A tyrosine in a target loop stood out at this site, with side chains from several parts of the starting binder gathered around it. The target was a peptidase M23 domain-containing protein from Actinomycetota, possibly just one domain of it, and the binder was a 91-residue minibinder. All structures and binding outcomes described here were computed predictions, not experimental measurements.

Target sequence: MPTFLILASLILIPPIPGATQVKDFDLPVSTYAAGHRGVDYLSTFGTPVLAAADGVITHAGVIANRWTITVTHNNLRTTYEPVKPVINFGDFVRQGQIIGYLQQNGSHCFPESCLHFGLKEGKTYLNPIINSFRTYPRLLPLFS

Starting binder sequence: DDIEITDDMSQEEVIRTLRRAANAAAKNGKDNYDDLSPLSDLAKEAAKVIRKKGYSPEKILRRLKAANKKHYVAYDIAIERLEQLLGVRVW

The two are predicted to dock like this:
């Protein structure tokens, strides 16, 4: 079957619009060294958290006593923690759709509520601010 | 650093390696899934060795829980991954 290549783009919106970023991406120099594989936003308990882009929920549950959501966007994944989900594994979500509500438990800035927002491509963590616009190849069948 | 699990490790070597990785992560304040995912991956490799060698999952998990006196998230990540993959739960 013939195919053709298109370039698609992914744009990430802030998962909490207007929130102050209080911890930067700082990729560790080695696996367990100091650093931060995402960014943190300061907000309040119960703030709605938005999907940064269209995708499919590939995790929505508790990990190490905190709620974690992962959305898969083709070859990219975003992570939202601590966020109590209102969606389930396998659900399709649209960019800007509420996927859950920010929690206090598991927050990096407890007793305040900070959202950890991560971006991953394969096994590589990326700065989600710098990489908020991405292009990727997509193969479509050619109809004759 | 090259903290790895290999197929020829004894039960004690598996426990020690997981503790070394969890302690390194905890020393640097790692407390979220993205920063701890390499430790989850290490636990996945440990689960393979535990199954292959026939080590007691319950004994290994009790040792890890007992070592986590300060209740670090890093230890919880490794323990929960092992419990999930080996189909067991310990207190």
């Amino acid at each position: 079957m013939p195919t053709f290549l298109i370039l698609a783009s992914l744009i990430l919106i802030p998962p909490i619009p207007g929130a102050t970023q209080v911890k930067d991406f700082d990729l560790p120099v080695s696996t367990y060294a100091a650093g931060h594989r995402g960014v943190d936003y300061l907000s309040t308990f119960g703030t709605p958290v938005l999907a940064a882009a269209d995708g499919v929920i590939t995790h929505a549950g508790v990990i190490a006593n905190r709620w974690t959501i992962t959305v898969t966007h083709n070859n990219l994944r975003t992570t939202y923690e601590p966020v109590k989900p209102v969606i389930n594994f396998g659900d399709f979500v649209r960019q800007g759709q509420i996927i859950g509500y920010l929690q206090q438990n598991g927050s990096h800035c407890f007793p305040e509520s900070c959202l950890h927002f991560g971006l991953k491509e394969g096994k590589t963590y990326l700065n989600p601010i710098i990489n908020s616009f991405r292009t990727y190849p997509r193969l479509l069948p050619l109809f004759s | 650093d090259d903290i790895e699990i290999t197929d020829d490790m004894s039960q004690e070597e598996v426990i020690r390696t997981l503790r070394r990785a969890a302690n390194a992560a905890a020393k640097n304040g790692k407390d979220n899934y993205d920063d701890l995912s390499p430790l989850s991956d290490l636990a996945k490799e440990a689960a393979k060795v535990i199954r292959k060698k026939g080590y007691s999952p319950e004994k290994i998990l009790r040792r890890l829980k007992a070592a986590n006196k300060k209740h670090y998230v890093a230890y919880d990540i490794a323990i929960e991954r092992l419990e999930q993959l080996l189909g067991v739960r310990v207190w």

That tyrosine, target Tyr32, met binder Ile3, Ala21, Ala24 and Pro38. The beginning of the binder's helix 2 lay against target Arg37, Thr79, Glu81, His116 and Tyr125, while helix 4 reached target Ala64 and Arg66. Each design was compared with its parent, the best sequence up to that point, and all substitutions were in the binder.

The first design, p.Asp31Tyr/p.Leu39Pro, made the modelled interaction much weaker. Binder Asp31, in the loop before helix 2, had hydrogen-bonded to target His108 and, through its backbone, to target Arg66. Binder Leu39, in helix 2, had only grazed target Tyr32. The variant could not be placed reliably on the target. A bulky ring might have crowded the loop, or proline might have disrupted the helix, but this design could not separate the two.

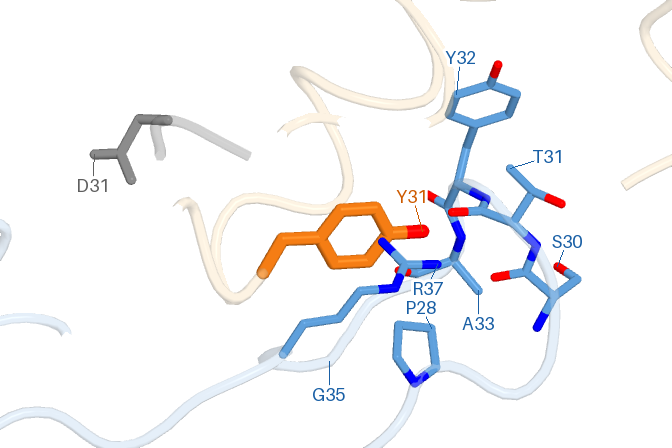
The p.Asp31Tyr site is shown with the variant laid onto the parent's pose, the old side chain gray, the new one orange, and target residues including Tyr32, Gly35 and Arg37 blue. Each close-up shows one of several predicted models, with close polar atoms joined by dashes; some don't hold up in repeat predictions, and the text doesn't count them.

With p.Pro38Leu, in helix 2, the predicted interaction weakened sharply. Binder Pro38 had rested against target Thr31 and Tyr32, and the leucine variant had no dependable bound arrangement. Proline rings often sit well against aromatic side chains, and a longer, flexible hydrocarbon apparently could not reproduce that fit.

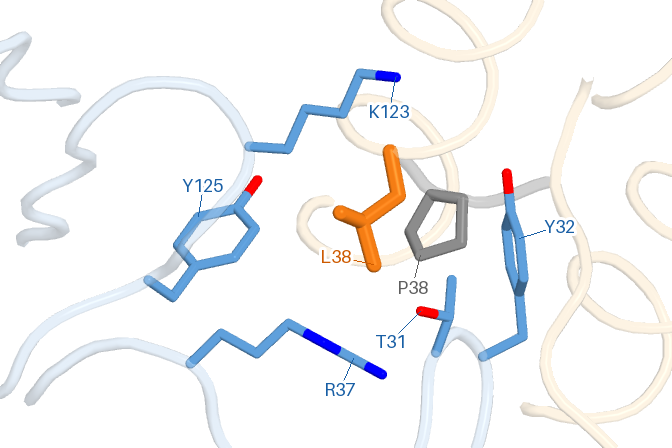
The p.Pro38Leu substitution is shown with target Thr31, Tyr32 and Arg37.

Also in helix 2, p.Asp35Gln gave a weaker modelled interaction. Binder Asp35 had packed against target His36 and Arg37, engaging the arginine through a salt bridge and hydrogen bonds involving both backbones. Glutamine touched only target Ala34. The binder shifted, making new contacts with target Tyr32 and Arg66 but losing hydrogen bonds from its loop to target Ala33 and Arg66. A short, negative side chain therefore seemed to help set the binder's position.

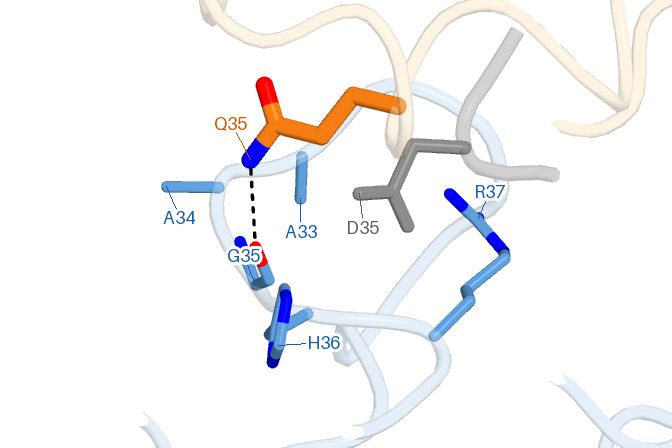
The p.Asp35Gln substitution is shown with target Ala34, His36 and Arg37.

The pair p.Asn32Arg/p.Asp34Gln left the computed interaction far weaker. Binder Asn32, in the loop, had contacted target His108 and His116, hydrogen-bonding to the former. Binder Asp34, in helix 2, had hydrogen-bonded to target Thr79, His116 and Tyr125. No trustworthy complex emerged for the variant. Both replacements were longer, and together they made the segment more positive near target arginines, so either shape or charge could have been responsible.

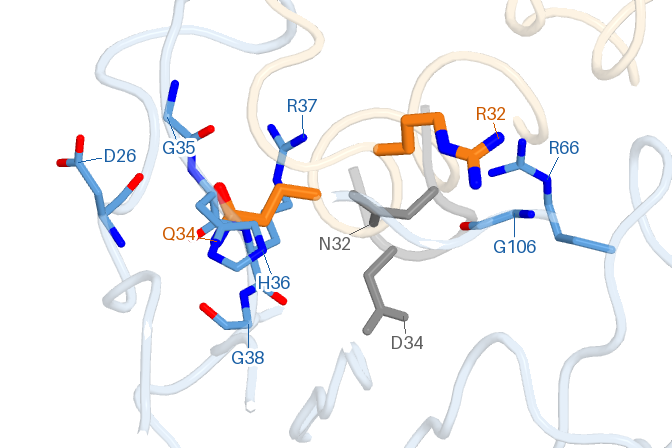
The p.Asn32Arg/p.Asp34Gln variant is laid onto the parent's pose, with target His36, Arg37 and Arg66 among the residues drawn.

Farther along helix 2, p.Lys52Arg left the modelled interaction essentially unchanged. Neither side chain made a lasting contact with the target, and the positive charge was conserved. A few packing contacts came and went elsewhere without net effect, and the starting sequence remained the parent.

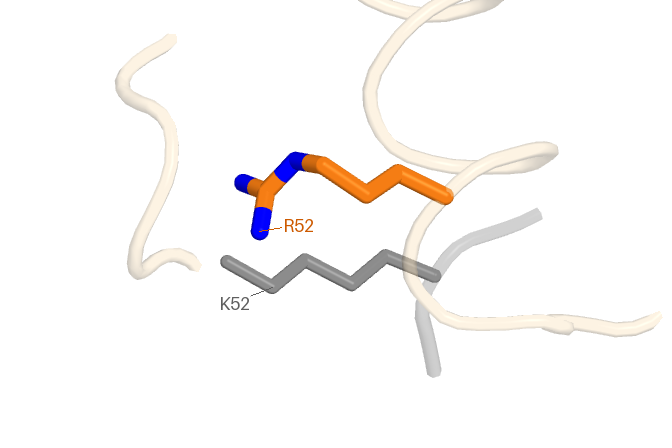
The p.Lys52Arg substitution is shown, with no target residue near enough to be drawn.

On its own, p.Leu39Pro greatly weakened the predicted interaction. The variant again lacked a credible position on the target, although binder Leu39 had merely brushed target Tyr32. Proline has no amide hydrogen to donate within a helix, so it probably distorted the part of helix 2 that faced the target. This substitution was sufficient to account for the first design's result, which left the effect of p.Asp31Tyr unknown.

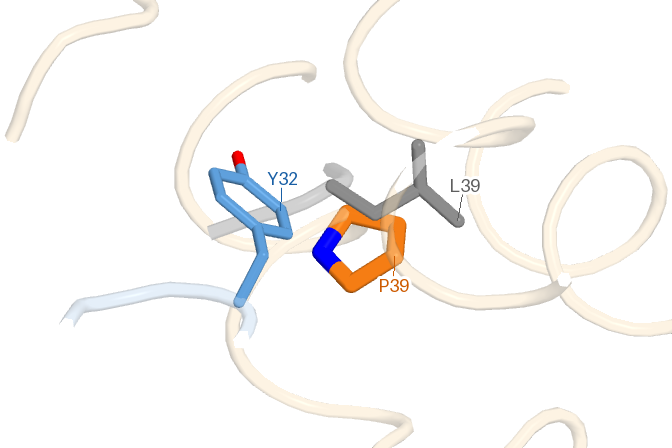
The p.Leu39Pro substitution is shown beside target Tyr32.

In helix 1, p.Asn28Gln made no appreciable difference to the computed interaction. Glutamine kept the packing of binder Asn28 against target Ala33 and Ala34 but lost its hydrogen bond to the backbone of target Tyr32. That bond appeared dispensable, at least while the packing remained. The substitution was not kept.

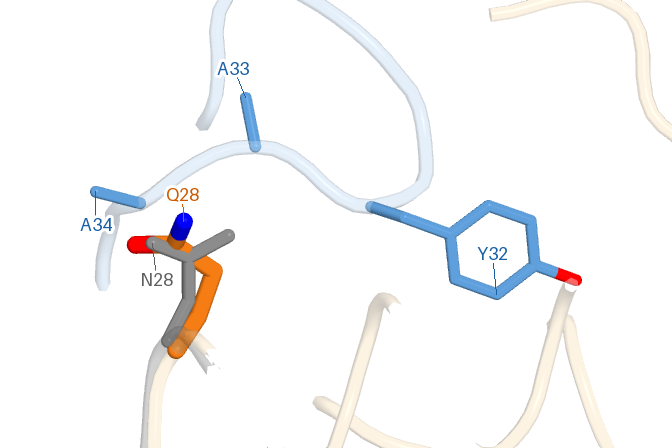
The p.Asn28Gln substitution is shown with target Tyr32, Ala33 and Ala34.

The modelled interaction grew stronger with p.Tyr33Ile, at the start of helix 2. Binder Tyr33 had packed against target Ile63 and made a backbone hydrogen bond to target Glu81. Isoleucine preserved both and also lay against target Thr68 and Glu81, while neighbouring binder Asp34 gained contact with target Arg37. A compact, branched side chain seemed to fit this strand surface better than a long aromatic one. This design became the parent.

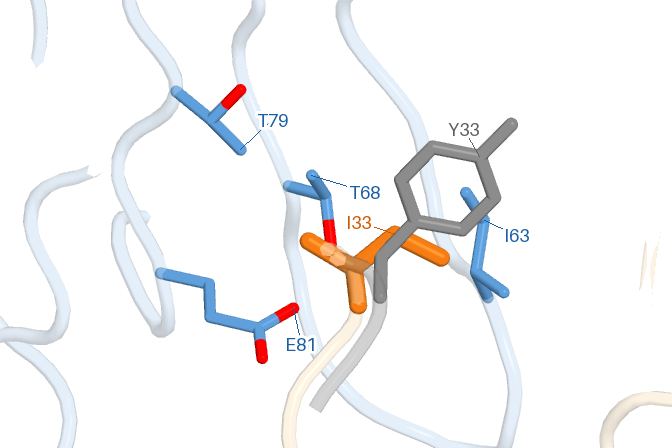
The p.Tyr33Ile substitution is shown with target Ile63, Thr68, Thr79 and Glu81.

In helix 4, p.Val73Ala produced a much weaker predicted interaction. Binder Val73 had only skimmed target Ala64 and Arg66 in this parent, yet the alanine variant could not be positioned with confidence. Such light contacts did not explain so large an effect. Valine may have supported the binder's own packing.

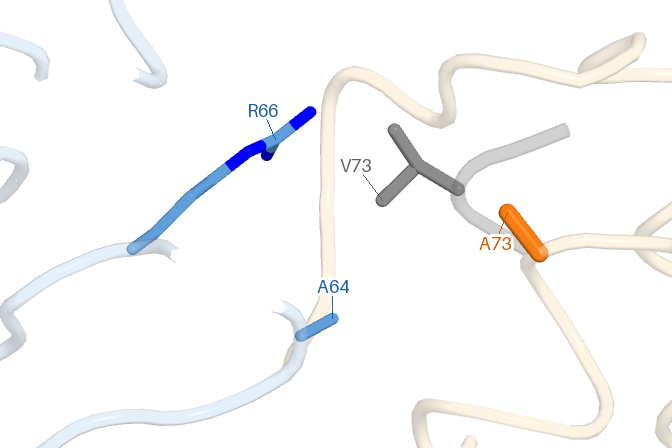
The p.Val73Ala substitution is shown with target Ala64 and Arg66.

Combining p.Asn32Ser/p.Asp34Ala weakened the modelled interaction severely. Serine in the binder loop still touched target His108 but no longer His116. Alanine in helix 2 kept only packing against target Tyr125, giving up the aspartate's hydrogen bonds and its contacts with target Arg37, Thr79 and His116. Binder Ser37 also lost its bond to target Tyr125. Longer and shorter replacements had now both fared poorly, suggesting a need for closely matched polar groups, although neither position had been changed alone.

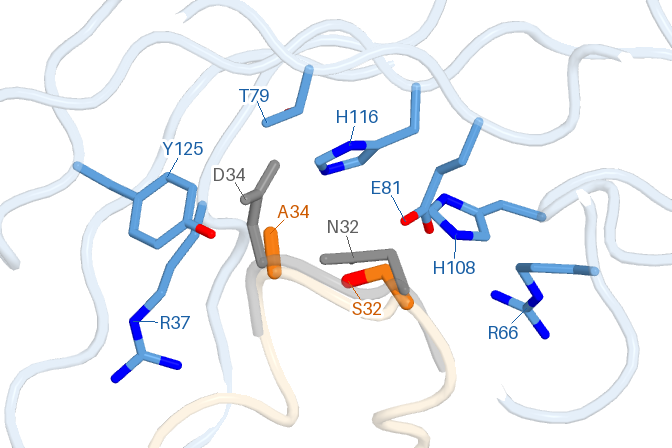
The p.Asn32Ser/p.Asp34Ala substitutions are shown with target Thr79, His108, His116 and Tyr125.

After p.Pro38Gly, the computed interaction was far weaker. Glycine removed the helix 2 ring that had lain against target Thr31 and Tyr32, and no convincing bound arrangement remained. Taken with the leucine variant, this suggested that binder position 38 depended on proline's particular shape, its backbone rigidity, or both.

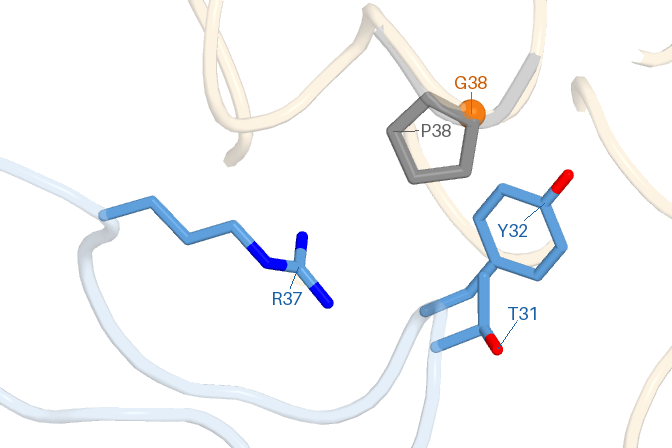
The p.Pro38Gly variant is laid onto the parent's pose, with target Thr31, Tyr32 and Arg37 drawn.

A design carrying p.Ser37Glu/p.Glu80Trp strengthened the modelled interaction. In helix 2, binder Glu37 retained the serine's hydrogen bond to target Tyr125 and added salt bridges to target Arg77 and Lys120. Binder Asp34 also paired with target Arg77. In helix 4, binder Trp80 exchanged the glutamate's hydrogen bond to the backbone of target Ala64 for packing against target Ile63 and Ala64. An acid facing basic residues and a ring covering nonpolar ones were both plausible gains, and neither could be credited alone. Both passed into the new parent.

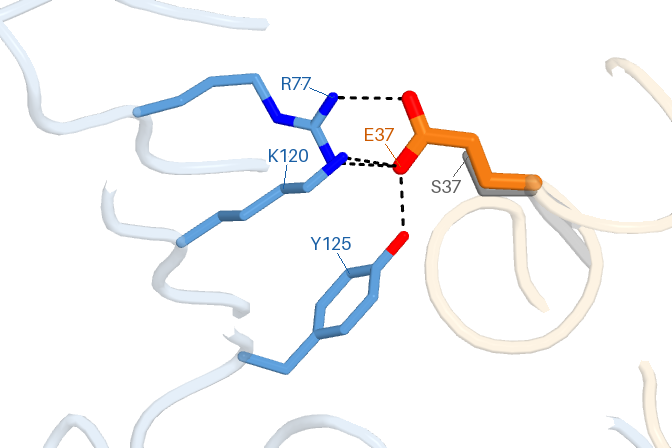
The p.Ser37Glu substitution is shown with target Arg77, Lys120 and Tyr125.

Exchanging isomers in helix 2, p.Ile33Leu, weakened the predicted interaction. Leucine kept the contacts with target Ile63 and Glu81 and also reached target Arg66 and Thr68. However, binder Asp34 and Glu37 lost their salt bridges to target Arg77, and binder Lys30 came close to the like-charged target Arg37. The different branching may have nudged the neighbouring residues out of place, so touching more of the target brought no benefit.

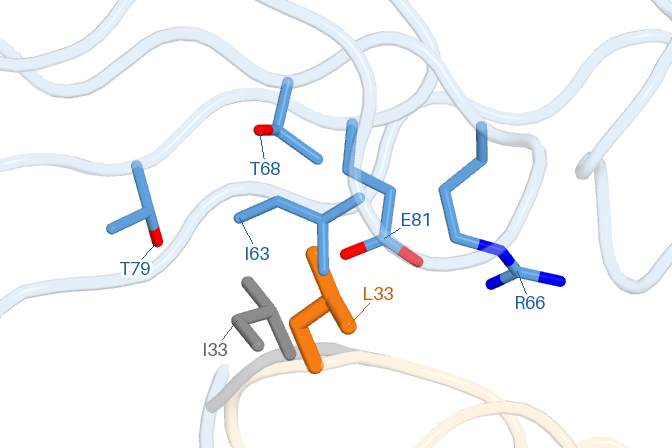
The p.Ile33Leu substitution is shown with target Ile63, Arg66, Thr68 and Glu81.

The computed interaction became weaker with p.Glu37Phe, also in helix 2. Phenylalanine only brushed target Lys120 and Tyr125, where glutamate had made a salt bridge and a hydrogen bond. Target Arg77 lost its pairing with both this residue and binder Asp34. In this parent, the loss of those charged contacts offered a reasonable explanation.

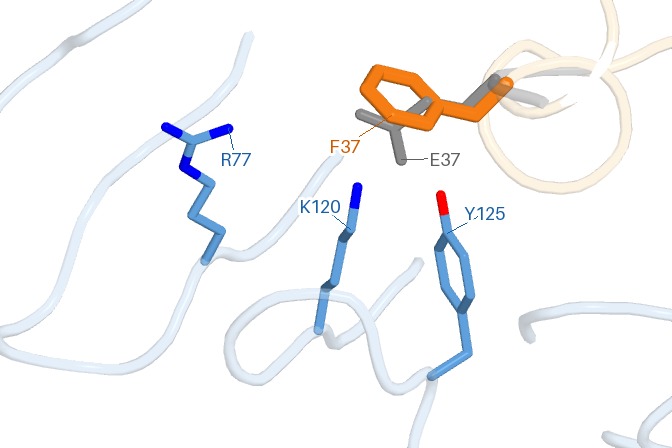
The p.Glu37Phe substitution is shown with target Arg77, Lys120 and Tyr125.

In the loop before helix 2, p.Lys30Leu yielded a stronger modelled interaction. Binder Lys30 had packed against target Tyr32 and hydrogen-bonded to the backbone of target Ala33 and Gly35. Leucine kept only the packing, and binder Ala25 and Leu39 lost touch with the tyrosine, so the contacts alone did not explain the gain. Removing a positive charge from the neighbourhood of target Arg37 may have helped, as may the lower cost of burying a nonpolar side chain. This design became the parent.

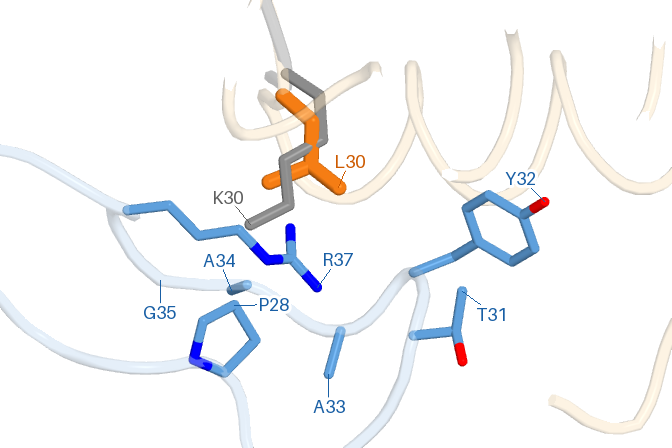
The p.Lys30Leu substitution is shown with target Tyr32, Ala33, Gly35 and Arg37.

With p.Ala24Gly in helix 1, the predicted interaction weakened. Both residues made only glancing contact with target Tyr32, and binder Pro38 even gained a backbone hydrogen bond to it. The interface offered no clear cause, though glycine's tendency to loosen helices was a possibility.

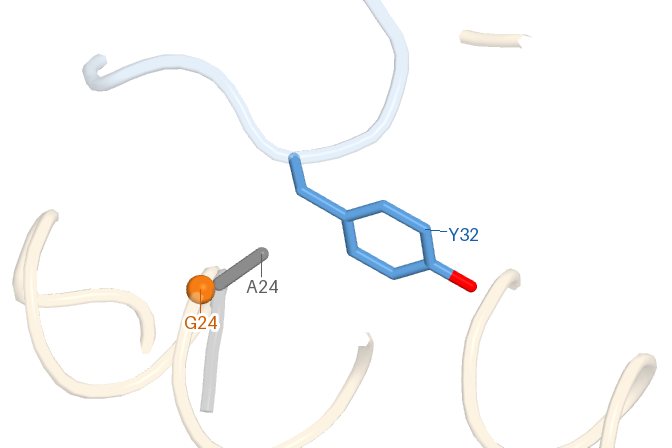
The p.Ala24Gly substitution is shown beside target Tyr32.

The helix 4 substitution p.Ile77Phe held the modelled interaction about level. Binder Ile77 had packed against target Ala64, and phenylalanine extended that contact to target Ile63 and Arg66. The position accommodated a ring without apparent benefit, so isoleucine was retained.

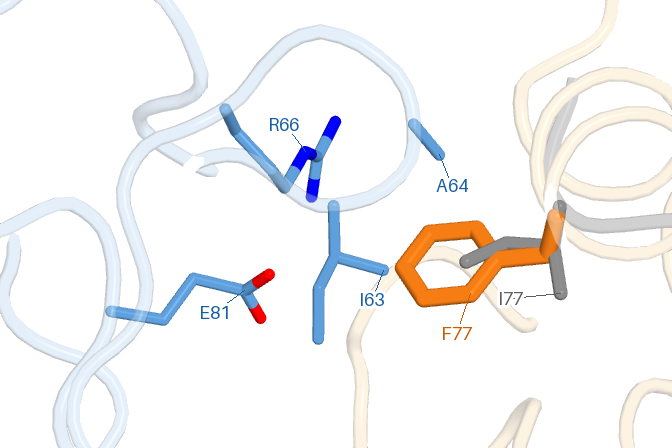
The p.Ile77Phe substitution is shown with target Ile63, Ala64 and Arg66.

Repeated in the parent carrying Leu30, p.Glu37Phe scarcely altered the computed interaction. Phenylalanine again replaced the salt bridge to target Lys120 and the hydrogen bond to target Tyr125 with faint contact. This parent, however, already lacked the bridge from binder Glu37 to target Arg77, so there may have been less to lose. The value of glutamate seemed to depend on its surroundings, and the parent stayed unchanged.

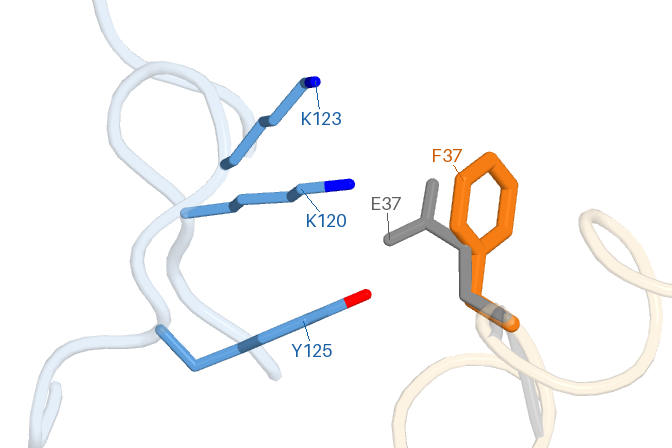
The p.Glu37Phe substitution is shown with target Lys120, Lys123 and Tyr125.

The best design overall carried p.Lys30Leu/p.Tyr33Ile/p.Ser37Glu/p.Glu80Trp. Its modelled interaction was much stronger than that of the starting binder, and its interface was predicted with confidence.

Final binder sequence: DDIEITDDMSQEEVIRTLRRAANAAAKNGLDNIDDLEPLSDLAKEAAKVIRKKGYSPEKILRRLKAANKKHYVAYDIAIWRLEQLLGVRVW

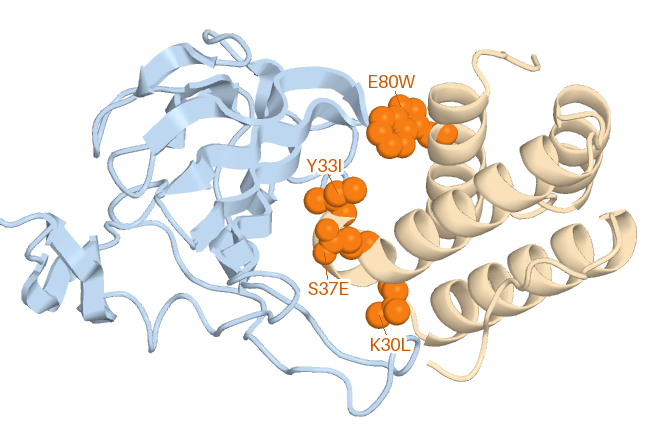
The whole final complex is shown with the target pale blue, the binder pale orange, and side chains that differ from the start as orange spheres.

The predictions favored an interface centred on the beginning of binder helix 2 and the loop before it. They preferred proline at binder position 38 against target Thr31 and Tyr32, aspartate at 35 against target Arg37, and isoleucine over tyrosine or leucine at 33 beside target Ile63. Binder Asn32 and Asp34, judged only as a pair, supplied short polar groups for the region around target Thr79, His108, His116 and Tyr125. Leucine was favored over lysine at binder position 30, beside target Tyr32. Binder Glu37 near target Lys120 and Trp80 over target Ile63 and Ala64 were favored together, although the glutamate mattered in only one of two parents.

The predictions argued against proline at binder position 39, glycine at 24 and alanine at 73, even though the original residues made little contact with the target. Above all, they favored keeping the shapes and acidic groups at the start of helix 2, and the residues likely to support the fold, over simply adding contacts.